Designing a nanobody against a Microbulbifer tetratricopeptide repeat protein

The chemical problem at this site was its mixed surface. The target, a tetratricopeptide repeat-containing protein from Microbulbifer, presented acidic side chains among nonpolar ones, mostly on helices. Covering nonpolar surface is generally favorable, but covering a carboxylate costs it water that the binder has to replace.

Target sequence: MTNPIIARLRAQLDQGRDSPLLRFGLGSALFNEKAYGEAAEHLQLCVEQMPDHSAAWKLLGRSQLALGDYDRARKAFTSGLEVARMKGDKQVEREIEVFLRKADKLAGN

Starting nanobody: DVQLVESGGGLVQPGGSLRLSCAASESTSSRSYRAWYRQGPGEQRELVAVIAGSGSAAYADSVKGRFTISRDNAKNMVYLLMSNLRPEDTAVYYCNRTSWAPWGQGTQVTVSS

Structures and binding effects alike were predictions from modelled interfaces, and nothing was measured. Numbering runs sequentially along each chain, without an antibody scheme. Every change was in the binder and was judged against the template, meaning the best design so far.

The first design combined R31->D, Y59->D and S99->A. R31 had grazed target L45 and E48, Y59 had grazed target M86, and S99 in CDR3 had hydrogen-bonded to target E82. The prediction classed this variant as affinity-lowering. A99 lost that bond, and D31 put an acid near E48. Either could have contributed.

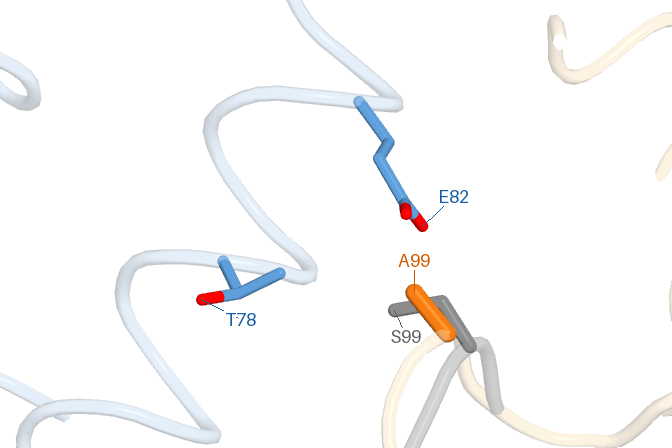
S99->A near target T78 and E82, with the old side chain gray, the new one orange and target residues blue. The close-ups each come from a single predicted structure, whose polar contacts are dashed; some don't hold up in repeat predictions, and the text doesn't count them.

Next came Y33->F in CDR1 and S56->A in CDR2. Y33 had rested on target P51 and W57, while S56 had no lasting contact. Edited this way, the nanobody was predicted to bind more strongly, and it became the template. F33 added packing against target E48, binder W100 gained a hydrogen bond to target S79, and A56 made no steady contact. Dropping the hydroxyl may have let the ring settle better, though that change was not tested alone.

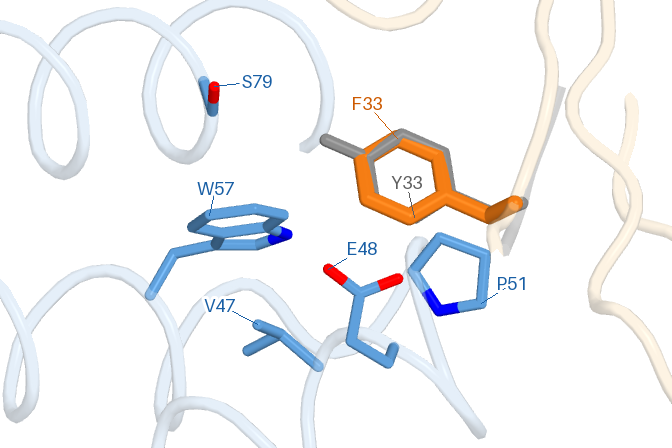
Y33->F with target V47, E48, P51, W57 and S79.

Y59->F, T98->Q and S99->E replaced residues that had brushed target M86, brushed target S79 and bonded to target E82, respectively. The combination made for a worse predicted binder. E99 placed its negative charge beside E82, a likely repulsion. Q98 found no steady partner, and binder W100 lost hydrogen bonds to target S79 and the K75 backbone.

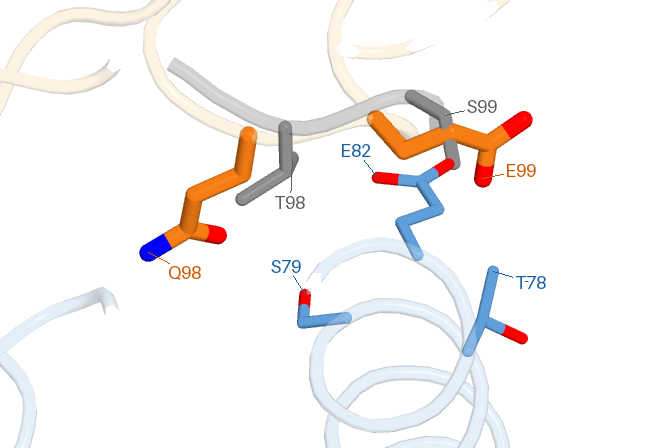
S99->E and T98->Q near target T78, S79 and E82.

S32->R, Y59->H and T98->L altered three light contacts, with target E48, M86 and S79 respectively. With these introduced, predicted affinity rose, and all three were carried into the template. R32 and H59 stayed peripheral, but L98 packed against target W57, S79 and V83, and binder S99 added a backbone hydrogen bond to target E82. Leucine reaching a largely nonpolar patch that threonine had missed was the likeliest explanation.

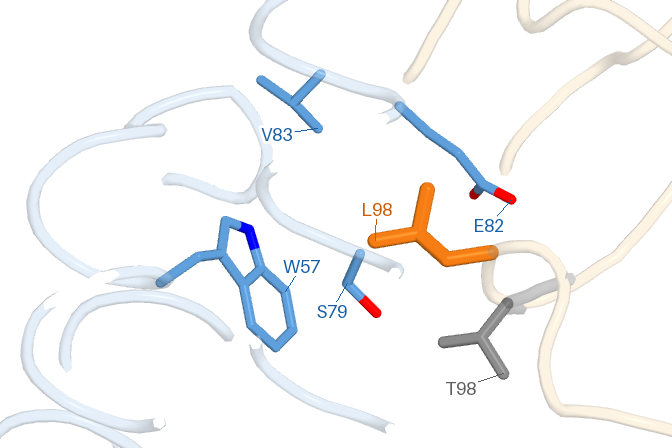
T98->L with target W57, S79, E82 and V83.

R31->I and H59->Y, both at the edge of the interface, accompanied L98->P, which replaced the leucine on target W57, S79 and V83. Carrying these, the nanobody was predicted to bind far worse than the template. P98 kept only S79, and binder S99 lost both bonds to target E82. Proline probably shortened the reach and reshaped the loop.

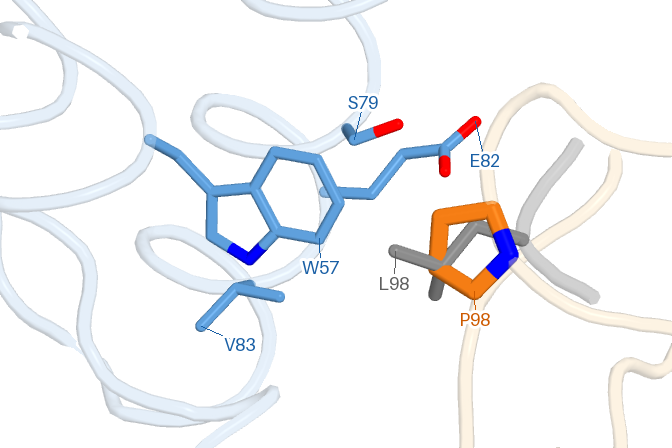
L98->P with target W57, S79, E82 and V83.

R31->N, L98->I and S99->D changed the light touch on target E48, the leucine's packing and the serine's two bonds to target E82. My reading of the prediction was that they weakened binding greatly. I98 reached only target S79, while D99 lay against target K75 and T78 without bonding to E82. Binder R97 also lost its salt bridge to target E48. Isoleucine branches closer to the backbone than leucine, so shape may have mattered alongside the added acid.

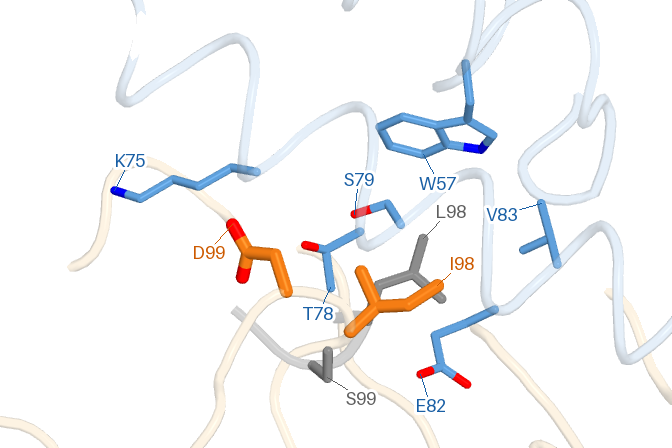
L98->I and S99->D with target W57, K75, T78, S79, E82 and V83.

V50->R in CDR2 was paired with L98->K. V50 had lain against target P51 and D52, and L98 against target W57, S79 and V83. This variant was computed to be strongly affinity-lowering. No reliable bound arrangement emerged, so there were no contacts to read. Putting long, charged side chains at two nonpolar packing positions was a plausible cause, despite the target's nearby acids.

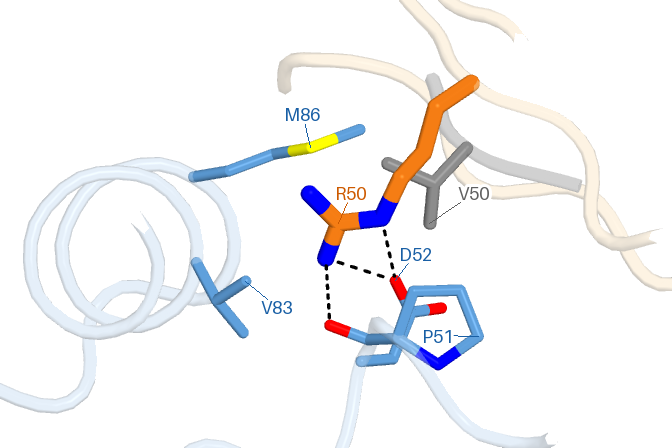
V50->R with target P51, D52, V83 and M86.

R31->Y and S99->W replaced the arginine skirting target E48 and the serine bonded to target E82. So edited, the nanobody was expected to bind less strongly. Y31 remained marginal, and W99 lay against target T78 and E82 with neither hydrogen bond. A bulky ring may have covered the carboxylate without compensating it.

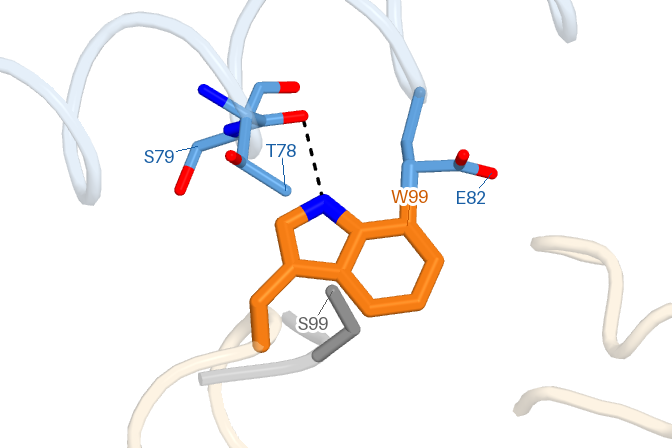
S99->W near target T78, S79 and E82.

F33->I, A52->H and S99->V were tried together. F33 had contacted target E48, P51 and W57, including a backbone hydrogen bond to E48. A52 had sat against target Q49 and P51, and S99 had bonded to target E82. The result was a much worse predicted binder, with no dependable pose. Histidine may have been too large for alanine's place, but three disturbed contacts left the cause open.

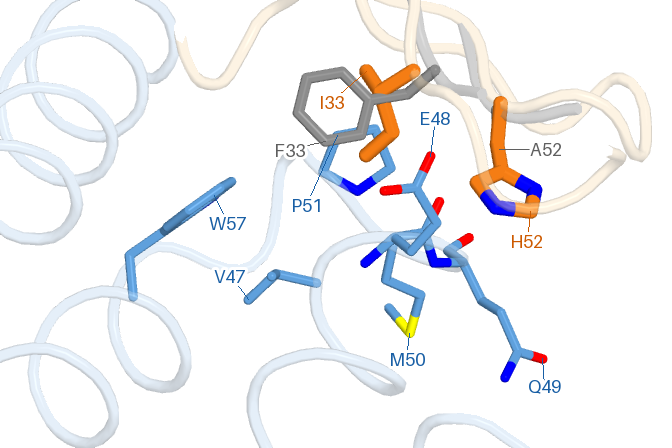
F33->I and A52->H, overlaid on the template's pose, near target E48, Q49, P51 and W57.

F33->S and L98->S replaced both residues that packed against target W57. With the serines introduced, predicted affinity fell sharply. S33 retained only target P51, S98 had no steady contact, and binder R97 lost its salt bridge. Small polar side chains presumably left the nonpolar patch uncovered.

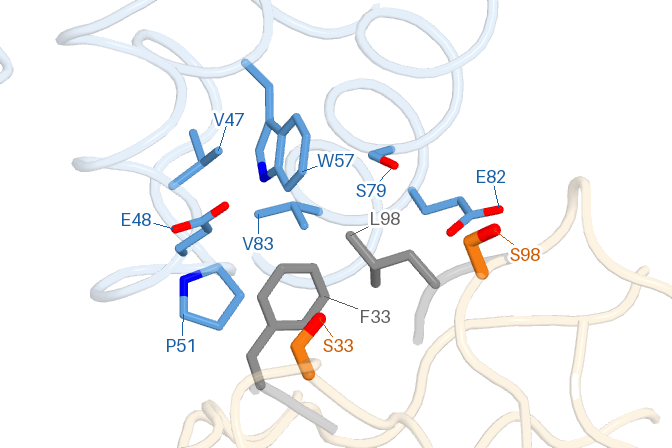
F33->S and L98->S with target E48, P51, W57, S79 and V83.

A52->S, H59->Y and S99->G changed the residues against target Q49 and P51, near M86 and bonded to E82, respectively. Carrying them, the nanobody was predicted to bind about like the template, which was kept. S52 preserved alanine's contacts. G99 lost its bonds, as did binder F33, Y37 and R97, but binder L98 gained target P51 and a backbone bond to S79, and binder A60 reached target M86. These gains may have offset the losses.

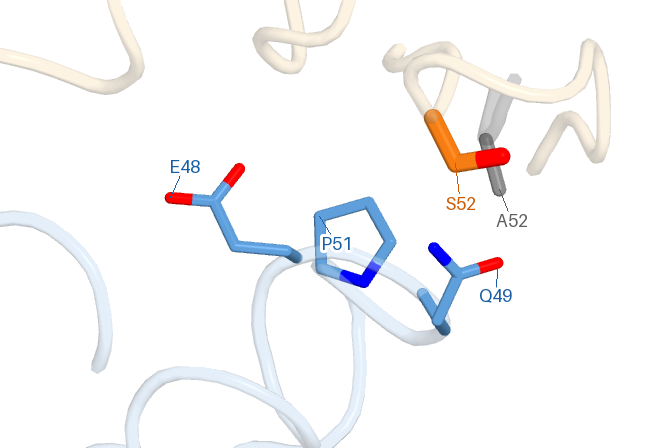
A52->S with target E48, Q49 and P51.

A52->L and L98->N replaced the alanine against target Q49 and P51 and the leucine on target W57, S79 and V83. I took the prediction to mean greatly weakened binding, and the model found no convincing pose. Crowding at 52 and a polar amide at 98 were both plausible causes.

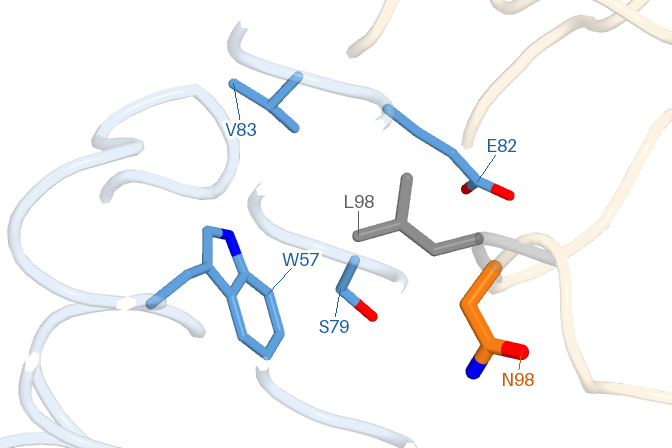
L98->N, overlaid on the template's pose, near target W57, S79, E82 and V83.

F33->W and L98->P again changed the pair that shared target W57. The variant was rated affinity-lowering in the prediction. W33 kept the packing on target E48, P51 and W57, though not the backbone bond. P98 had no steady contact, binder S99 lost both bonds to target E82, and binder W100 left target K75. The repeated loss at S99 pointed toward the proline.

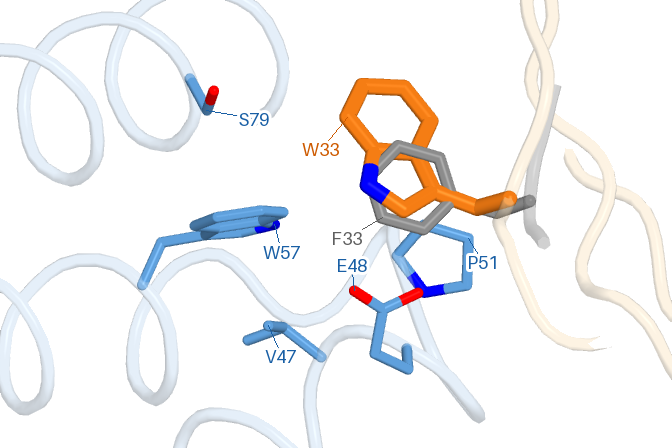
F33->W with target V47, E48, P51, W57 and S79.

R32->P and A52->V replaced a residue grazing target E48 and one resting on target Q49 and P51. With this edit, binding was expected to be weaker. P32 made no steady contact, V52 traded Q49 for E48, and binder F33 and R97 lost their polar links to E48. Either a stiffened CDR1 or extra bulk at 52 could have shifted the fit.

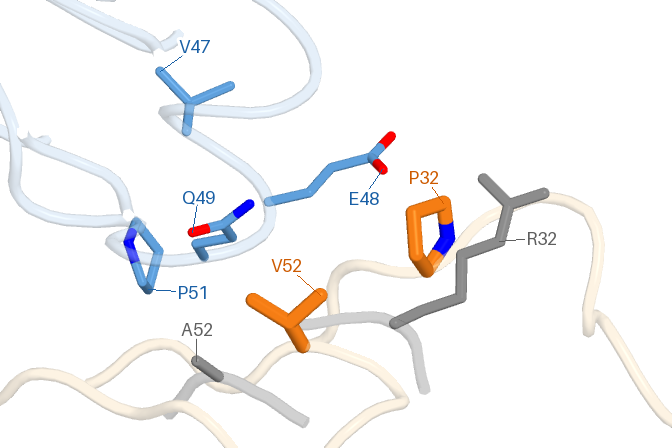
A52->V and R32->P with target V47, E48, Q49 and P51.

R31->V and R32->K, both near target E48, came with W100->S. The tryptophan had packed on target K75 and bonded to S79. Together they made for an essentially unchanged predicted binder, and the template stayed. V31 and K32 had no steady contacts, while S100 hydrogen-bonded to K75. Binder F33 and R97 lost their bonds to E48, but binder S54 gained one to its backbone. The large ring at 100 seemed replaceable.

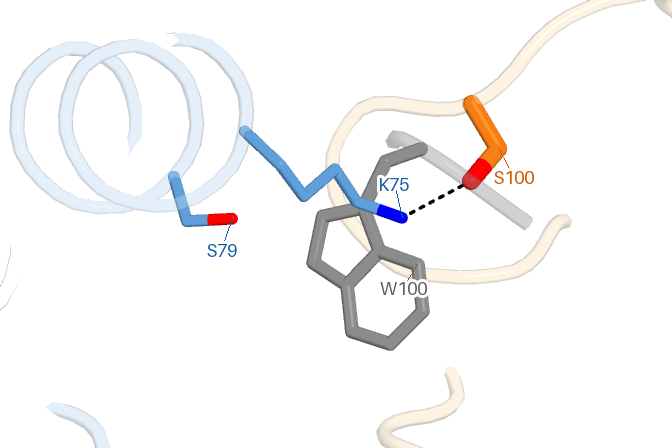
W100->S with target K75 and S79.

R32->K and S99->A changed the arginine brushing target E48 and the serine doubly bonded to target E82. With them introduced, predicted affinity held roughly steady, and the template remained. K32 stayed marginal, and A99 packed on target T78 without those bonds. They were evidently dispensable here, suggesting that the first design's loss came from its aspartates or its different template.

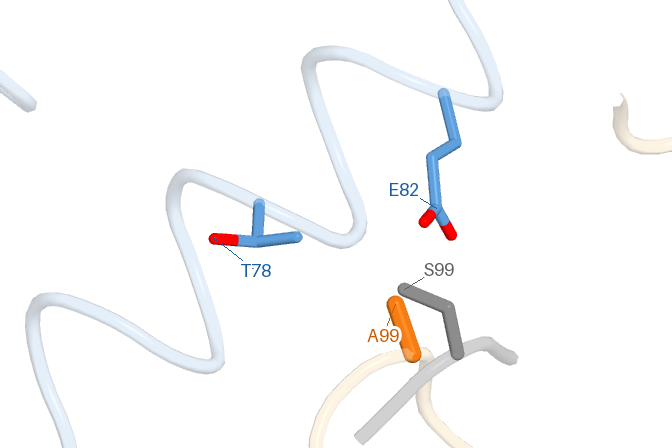
S99->A near target T78 and E82.

R32->L, F33->I and L98->W changed the light contact with target E48 and both residues on target W57. Carrying these, the nanobody was predicted to bind much like the template, so they were not adopted. I33 touched only target P51, but W98 spanned P51, W57, S79 and V83, and binder R31 took over R97's salt bridge to E48. The larger residue at 98 may have compensated for the smaller one at 33.

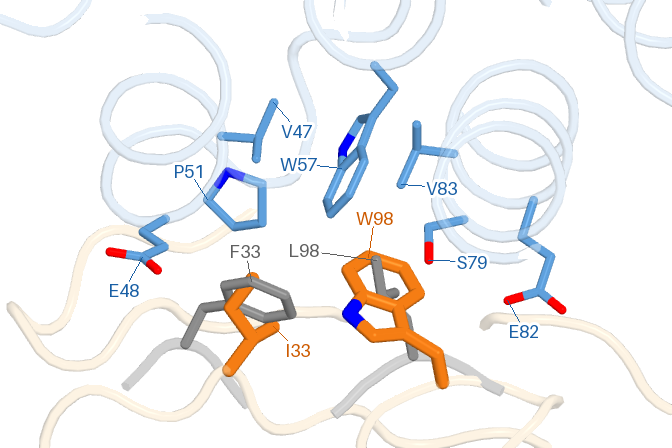
L98->W and F33->I with target E48, P51, W57, S79 and V83.

The best design overall was therefore the fourth, carrying S32->R, Y33->F, S56->A, Y59->H and T98->L. It had a confidently modelled interface and was predicted to bind better than the start.

Final nanobody: DVQLVESGGGLVQPGGSLRLSCAASESTSSRRFRAWYRQGPGEQRELVAVIAGSGAAAHADSVKGRFTISRDNAKNMVYLLMSNLRPEDTAVYYCNRLSWAPWGQGTQVTVSS

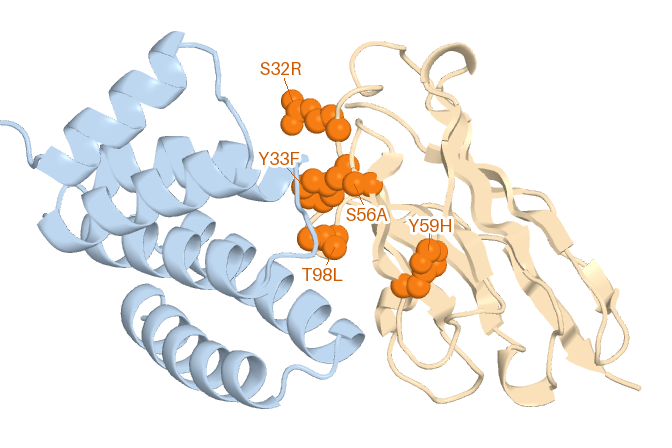
The whole final complex, with the target pale blue, the binder pale orange and side chains that differ from the start as orange spheres.

The predictions favored, above all, nonpolar cover for target P51, W57 and V83 from binder positions 33 and 98. Phenylalanine with leucine served best, and isoleucine with tryptophan was comparable. Designs replacing L98 with proline, isoleucine or a polar residue all fared worse, though always alongside other changes. Position 52 favored a small residue, alanine or serine. At 99, serine, alanine and glycine were tolerated, whereas acids and larger side chains appeared only in poorer designs.

Around that core, binder V50 and A58 met target D52, and framework Y37 and L47 met target E82, with L47 also covering V83 and M86. Of these, only V50 was varied. Binder R97's salt bridge to target E48 could be lost without a predicted penalty, and positions 31, 32, 59 and 100 allowed some variety. The predictions argued against adding acid near target E82, bulk at binder 52 or charge at the nonpolar packing positions.